# Mutating a minibinder against FtsQ

The target was cell division protein FtsQ from Gammaproteobacteria incertae sedis.

Target sequence: MAWVYTLLHDAERFPIERVVVEKGAFVFLNQQQIALVAQPYVGVGFFNLDVSAIQRAIGELAWVDRVSVRRVWPDKLWVQVSEQQPLAQWGKGSLLNRRGEIFTPSRSEMPQGLVRLEGPRGLEKKLAEMYAAVVPPLTTVGLPLKRLELDQRRSWHLEVENGIEFELGRTDPERRLQRFLSVYPSLMAGQDAGVKSVDLRYSNGFAVSWKSPTGAPKSEG

Starting binder: MKKKKYFLEVIFYSGDGPYRFVFFNPDKKDIKKMTKEIIEKLKKEGFSKEEIKEVLKELLKKF

Here is the predicted structure of the unmutated complex.
Amino acid sequence: MAWVYTLLHDAERFPIERVVVEKGAFVFLNQQQIALVAQPYVGVGFFNLDVSAIQRAIGELAWVDRVSVRRVWPDKLWVQVSEQQPLAQWGKGSLLNRRGEIFTPSRSEMPQGLVRLEGPRGLEKKLAEMYAAVVPPLTTVGLPLKRLELDQRRSWHLEVENGIEFELGRTDPERRLQRFLSVYPSLMAGQDAGVKSVDLRYSNGFAVSWKSPTGAPKSEG
Amino acid sequence: MKKKKYFLEVIFYSGDGPYRFVFFNPDKKDIKKMTKEIIEKLKKEGFSKEEIKEVLKELLKKF
């Protein structure tokens, strides 16, 4: 029995002949890139593979979301990989997925057109949740979101694409925003060009600040 | 019977342009809280005590 164990762990008797990367609809990943990451681990042979180490190594690729690695008798390593799907930018150099996990591709691979989220480390899921809550109502009234921030004091801030900045505060930020948006079409739509900011940090209202001098009262005609 | 929706608007002008405060269906119970909130905002924006007093005077006329 002892020499059977020795025979089974002989890498020359049980080599890995192929690293098979399952086909996927990759935009940033490619099968050769993934196979090259696995290559250093396969020289030990079929019975000596450290599948967990291979999974971790592949998972370090920035665009890898999930990885599954298994050995397939007699001589194959089967690799299945899913590509990251970005929800938003995180800060200036990273991305956030729908699960609130940060990944950082190279600068040349950064997608365009994503909303930027900013906040304290460890609160990524909280920002993803607020993002999901505010985007639909903002989009519906024609104020598409550009940036959402949670500051160190847990006060919410956001900016929409036309440049208006919103102070949501700490208390009931979603309710306060929804209340403003319910009246935005009748009170403010079409007057955005001069608006600098909207302060929602009122228990029963909001304040609008105009840009000077474009926010000045009407001129005499 | 549907509750009537209305807004109290307080608009004032300074060198930096207009500031507009909008409150939803305020009543007399809200006045103290609204006053505090307006004062805090105007102080943050650098308004003088005299300017703040004038804004509050206009607010109180509406109640």
């Amino acid at each position: 029995m002892a020499w059977v164990y020795t025979l089974l762990h002989d890498a020359e008797r049980f080599p890995i002949e192929r690293v098979v990367v399952e086909k996927g609809a990759f935009v940033f990943l490619n099968q050769q890139q993934i196979a090259l990451v696995a290559q250093p681990y396969v020289g030990v042979g079929f019975f000596n593979l450290d599948v967990s180490a291979i999974q971790r190594a592949i998972g370090e690729l920035a665009w890898v979301d999930r990885v599954s690695v298994r050995r397939v008798w007699p001589d194959k390593l089967w690799v299945q990989v899913s590509e990251q799907q970005p929800l938003a930018q995180w800060g200036k150099g990273s991305l956030l997925n729908r699960r609130g996990e940060i990944f950082t591709p190279s600068r040349s691979e950064m997608p365009q057109g994503l909303v930027r989220l900013e906040g304290p480390r460890g609160l990524e899921k909280k920002l993803a949740e607020m993002y999901a809550a505010v985007v639909p109502p903002l989009t519906t009234v024609g104020l598409p979101l550009k940036r959402l921030e949670l500051d160190q004091r847990r006060s919410w801030h956001l900016e929409v694409e036309n440049g208006i900045e919103f102070e949501l505060g700490r208390t009931d930020p979603e309710r306060r925003l929804q209340r403003f948006l319910s009246v935005y079409p009748s009170l403010m739509a079409g007057q955005d060009a001069g608006v600098k900011s909207v302060d929602l940090r009122y228990s029963n209202g909001f304040a609008v600040s105009w840009k000077s001098p474009t926010g000045a009262p009407k001129s005499e005609g | 019977m549907k509750k009537k929706k209305y807004f109290l608007e307080v608009i004032f002008y300074s060198g930096d342009g207009p500031y507009r405060f909008v409150f939803f269906n305020p009543d007399k119970k809200d006045i103290k809280k609204m006053t505090k909130e307006i004062i805090e905002k105007l102080k943050k924006e650098g308004f003088s005590k005299e300017e703040i007093k004038e804004v509050l005077k206009e607010l109180l006329k509406k109640f």

All structures and effects on binding were computed, not measured.

## Y19I

Y19I tightened the binder's predicted hold on the target. In the binder's second strand, tyrosine had rested against target S209, whereas isoleucine only grazed target A207, V208 and S209. Its β-branched shape may have favored the strand conformation. This variant became the parent.

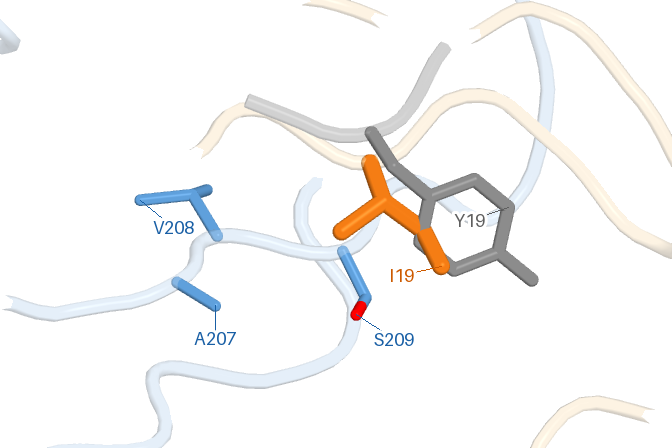
Y19I beside target A207, V208 and S209, with the old side chain gray, the new one orange and target residues blue. Each close-up shows one of several predicted models, with close polar atoms joined by dashes; the text follows the consensus of the predictions, so the two can differ.

## F7L/R20L

F7L/R20L improved predicted binding and was carried forward. In the first strand, position 7 moved its contact from target L187 to V183. L20 gave up arginine's hydrogen bond to the target L187 backbone but kept backbone pairing with target V208 and contact with W210. Leucine plausibly suited these nonpolar surroundings, although neither mutation was tested alone.

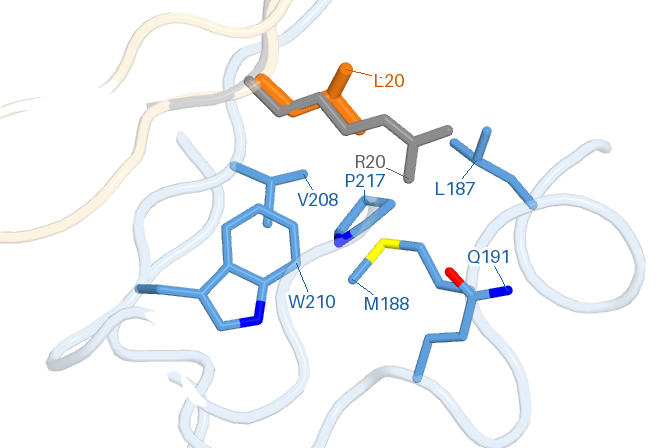
R20L with target L187, V208, W210 and P217.

## I19Y/E37L

For I19Y/E37L, the computed verdict was unfavorable, and the parent stayed. Tyrosine returned to target S209, undoing the earlier beneficial mutation. In the first helix, L37 lost glutamate's contact with target Y202, and binder K41 lost its salt bridge to target D199. Either mutation could have contributed.

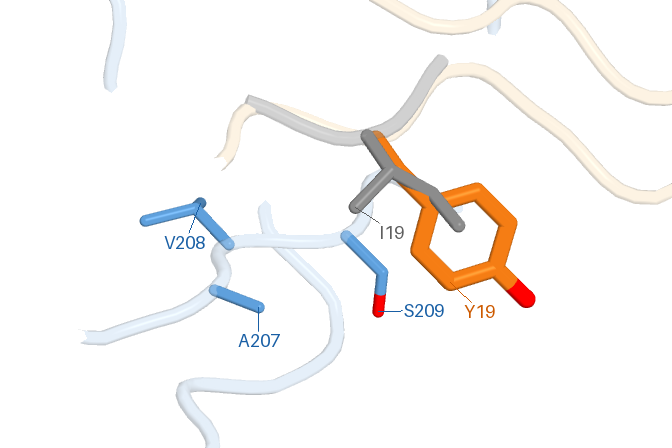
I19Y beside target A207, V208 and S209.

## F23V/K62L

Predicted affinity fell sharply after F23V/K62L, which was discarded. Second-strand F23 had lightly touched target Y202, beyond valine's reach, and second-helix L62 lost a glancing contact with target G221. Salt bridges to target D199 and K196 also vanished, so the damage may have been indirect.

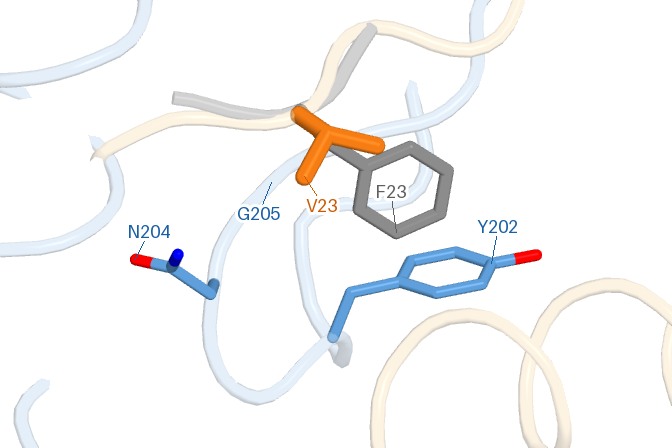
F23V near target Y202, N204 and G205.

## L20F/F21M

With L20F/F21M, the binder was expected to grip more loosely, so the parent remained. Both strand residues gained contacts, F20 with target L187 and P217, and M21 with target Y202. However, salt bridges to target D199 and K196 were lost. More contact did not guarantee a better design.

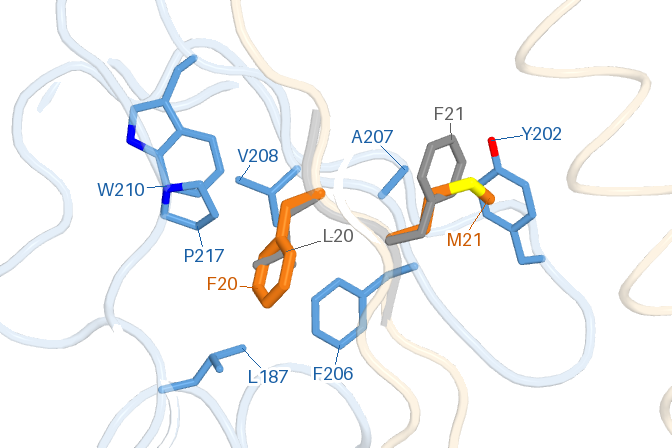
L20F/F21M with target L187, Y202, A207, W210 and P217.

## V22E/F24A

V22E/F24A was predicted to be severely detrimental and was rejected. Binder V22 had paired with target F206, while F24, just beyond the strand, lay against target R179, V183, G205 and F206. The variant could not be placed reliably. Introducing a charge and removing a ring probably disrupted this largely nonpolar patch.

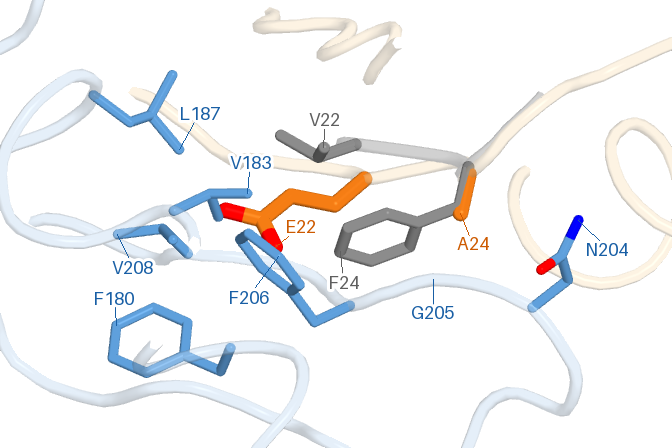
V22E/F24A laid onto the parent's pose, near target V183, N204, G205 and F206.

## P18T

P18T left the modelled hold about as it was and was not adopted. Threonine in this loop preserved the backbone hydrogen bond to target W210 and contacts with W210 and A216, losing target P213. The proline ring appeared dispensable.

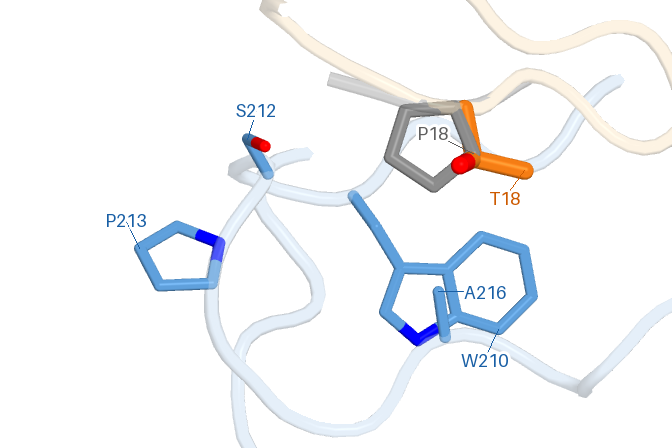
P18T beside target W210, P213 and A216.

## E9S

E9S had little effect on predicted binding, and the parent was retained. First-strand E9 had only brushed target L187, and serine made no lasting contact, consistent with a peripheral position.

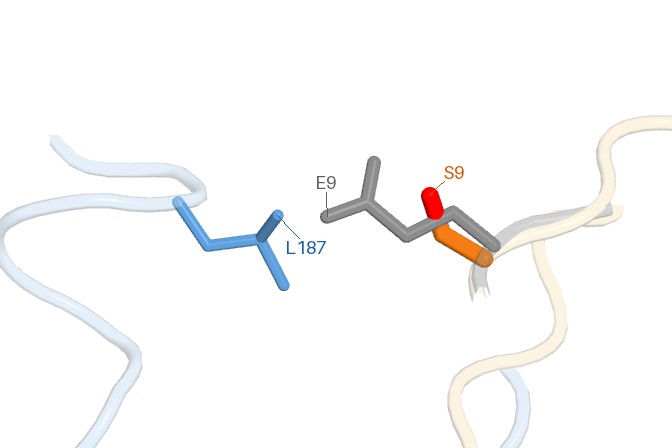
E9S near target L187.

## Y13R/D16G

The computed verdict on Y13R/D16G was favorable, making it the parent. Loop residue 13 exchanged a hydrogen bond to the target P217 backbone for a position near the like-charged target K196. Residue 16 shifted its light contact from target W210 and K211 to P213. These contacts did not explain the gain, though glycine may have eased the turn.

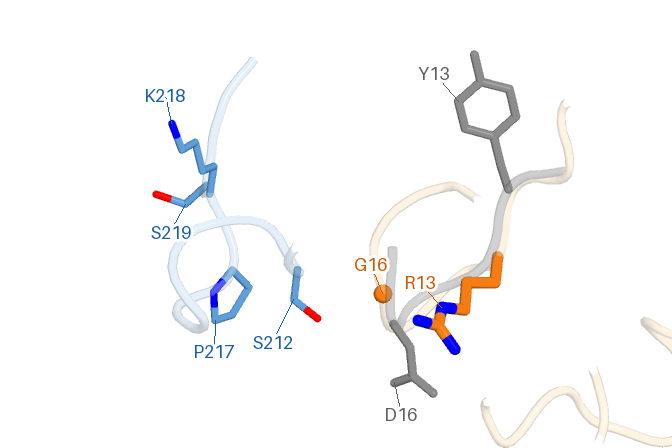
Y13R/D16G near target S212, P217, K218 and S219.

## K2H/K29S

Predicted affinity improved after K2H/K29S, and both mutations were kept. Position 2, near the binder's N-terminus, made no stable contact before or after. In the first helix, S29 formed a hydrogen bond to target S203 that lysine had not. The pose shifted, bringing binder D30 against target Y202 and binder L20 against target L187. A small polar residue may have let the helix settle against the target loop, but its effect was not isolated.

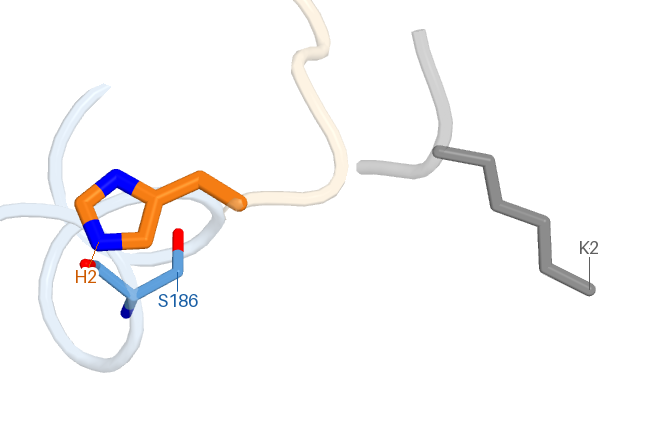
K2H near target S186, with the old binder laid onto the new pose.

## M34F/K41H

M34F/K41H loosened the predicted grip and was dropped. Both sites lay in the first helix: residue 34 still only skimmed target Y202, and residue 41 remained out of steady contact. Binder L20 lost target L187 and binder F24 lost target R179, suggesting an indirect disturbance.

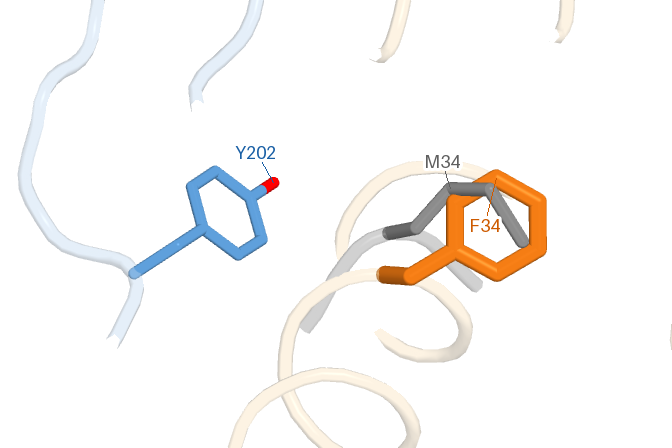
M34F beside target Y202.

## K3N/P18T

K3N/P18T was predicted to be detrimental, leaving the parent in place. Neither residue at N-terminal position 3 engaged the target, and T18 retained target W210 while adding A216. Binder F21 and F23 both lost target Y202. Because P18T had been neutral in an earlier parent, K3N or the combination may have been responsible.

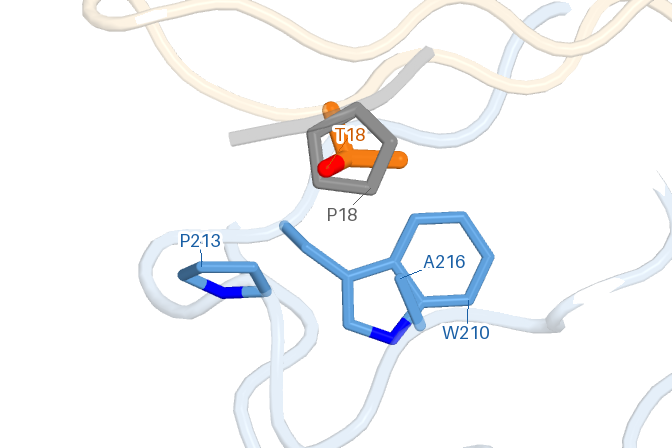
P18T with target W210, P213 and A216.

## P18T/K44R

P18T/K44R weakened the modelled hold and was not kept. T18 again added target A216. In the first helix, R44 formed a salt bridge to target D199 that lysine had lacked, but also approached positively charged target R201. Binder S29 and D30 lost contacts with target S203 and Y202, respectively, perhaps outweighing the new bridge.

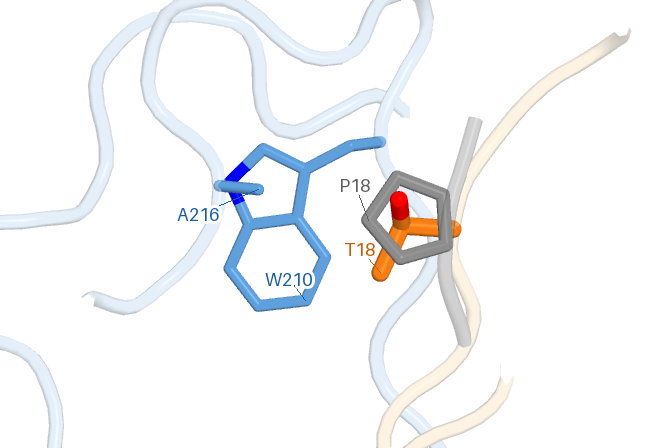
P18T beside target W210 and A216.

## L20V/F24Y

L20V/F24Y greatly impaired predicted binding and was rejected. The shorter V20 kept target W210 but no longer reached L187 or P217. Y24 retained the ring's contacts, yet the pose shifted and binder S29 lost its hydrogen bond to target S203. The added hydroxyl may have fitted poorly beside the target helix.

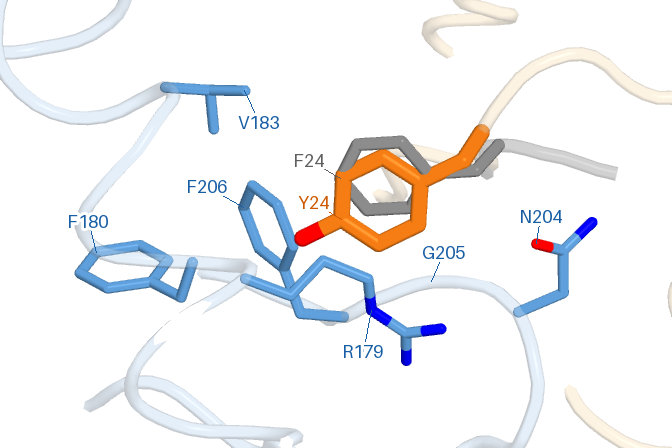
F24Y among target R179, F180, V183, N204, G205 and F206.

## V22I/D27E

For V22I/D27E, the computed verdict was strongly unfavorable, and the parent stood. I22 stayed paired with target F206 and reached target L187, which binder L20 lost as the pose shifted. Loop residue 27 lost its faint contacts with target S203 and N204. Either longer side chain might have upset a close fit.

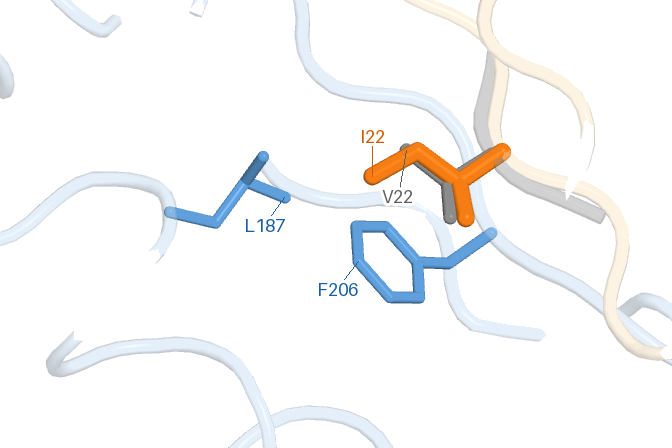
V22I beside target L187 and F206.

## I11R/F24Y

Predicted affinity dropped steeply after I11R/F24Y, which was discarded. First-strand I11 had lain against target P217, whereas arginine merely grazed target P213. Y24 lost target V183, and the pose moved. A second large loss involving F24Y cast suspicion on tyrosine, although it was never tested alone.

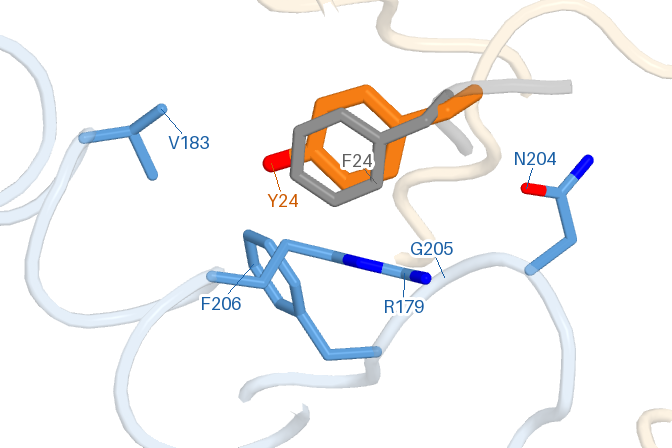
F24Y with target R179, V183, N204, G205 and F206.

## K5S/L20V

With K5S/L20V, the expected grip was looser, so the parent remained. Near the N-terminus, S5 lost lysine's slight contacts with target S182 and V183. V20 again missed target L187 and P217, supporting the inference that valine was too short.

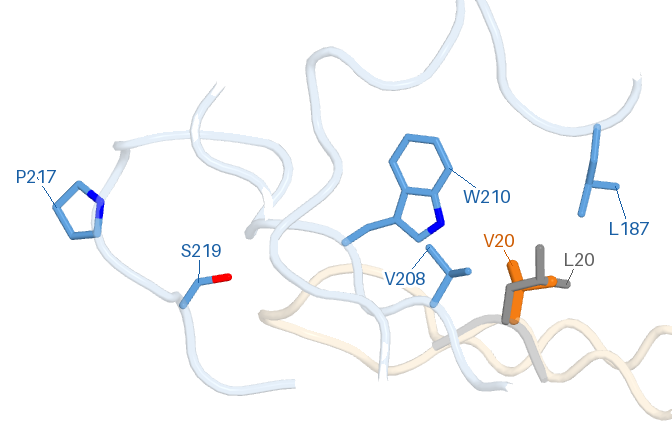
L20V with target L187, V208, W210 and P217.

## E9D/D30N

E9D/D30N was predicted to be strongly detrimental and was not adopted. D9 lost a marginal contact with target L187. In the first helix, D30 had lain against target Y202 and hydrogen-bonded to the backbone of target S203 and N204, but asparagine only brushed N204. The pose shifted, and binder K33 lost its salt bridge to target D199. Since position 9 had tolerated serine, loss of the D30 carboxylate was the likelier cause.

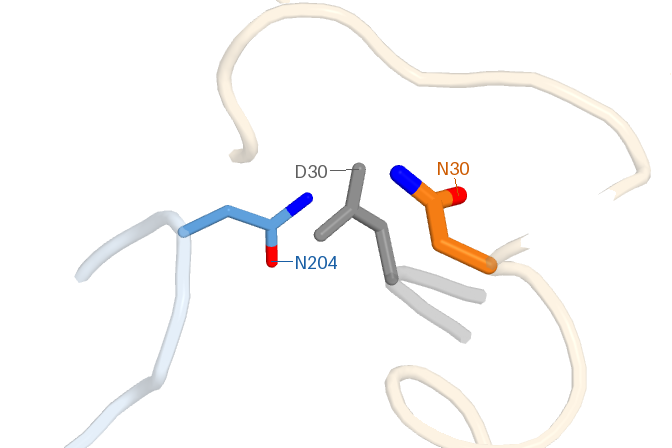
D30N near target N204, with the old binder laid onto the new pose.

## The final design

The best design carried K2H/F7L/Y13R/D16G/Y19I/R20L/K29S. Its interface was modelled with confidence, and its predicted binding was far better than that of the starting binder.

Final binder: MHKKKYLLEVIFRSGGGPILFVFFNPDKSDIKKMTKEIIEKLKKEGFSKEEIKEVLKELLKKF

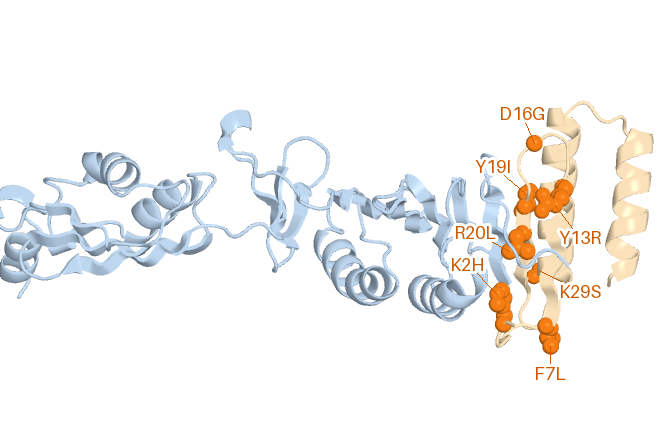
The final complex, with the target pale blue, the binder pale orange and side chains that differ from the start as orange spheres.

## What the target wants

The predictions favored a binder strand paired along the target's edge, with backbone hydrogen bonds from binder positions 18, 20, 22 and 24 to target W210, V208, F206 and N204, respectively. Nonpolar side chains of the right size completed this surface: leucine at 20, valine at 22 and phenylalanine at 24, with F21 and F23 against target Y202 and I11 against target P217. Isoleucine was preferred to tyrosine at 19.

On the binder's first helix, the predictions favored polar partners for the target's D199–N204 stretch: serine at 29 for S203, aspartate at 30 for the loop backbone and lysine at 33 for D199.

Variants that resized binder residues 20–24, added a hydroxyl at 24, placed a charge at 11 or 22, or removed the charge at 30 all fared worse than their parents, apart from the one containing R20L. These changes came in pairs, so individual blame remained uncertain. Overall, the predictions argued against adding contacts at the expense of the fit of strand and helix together.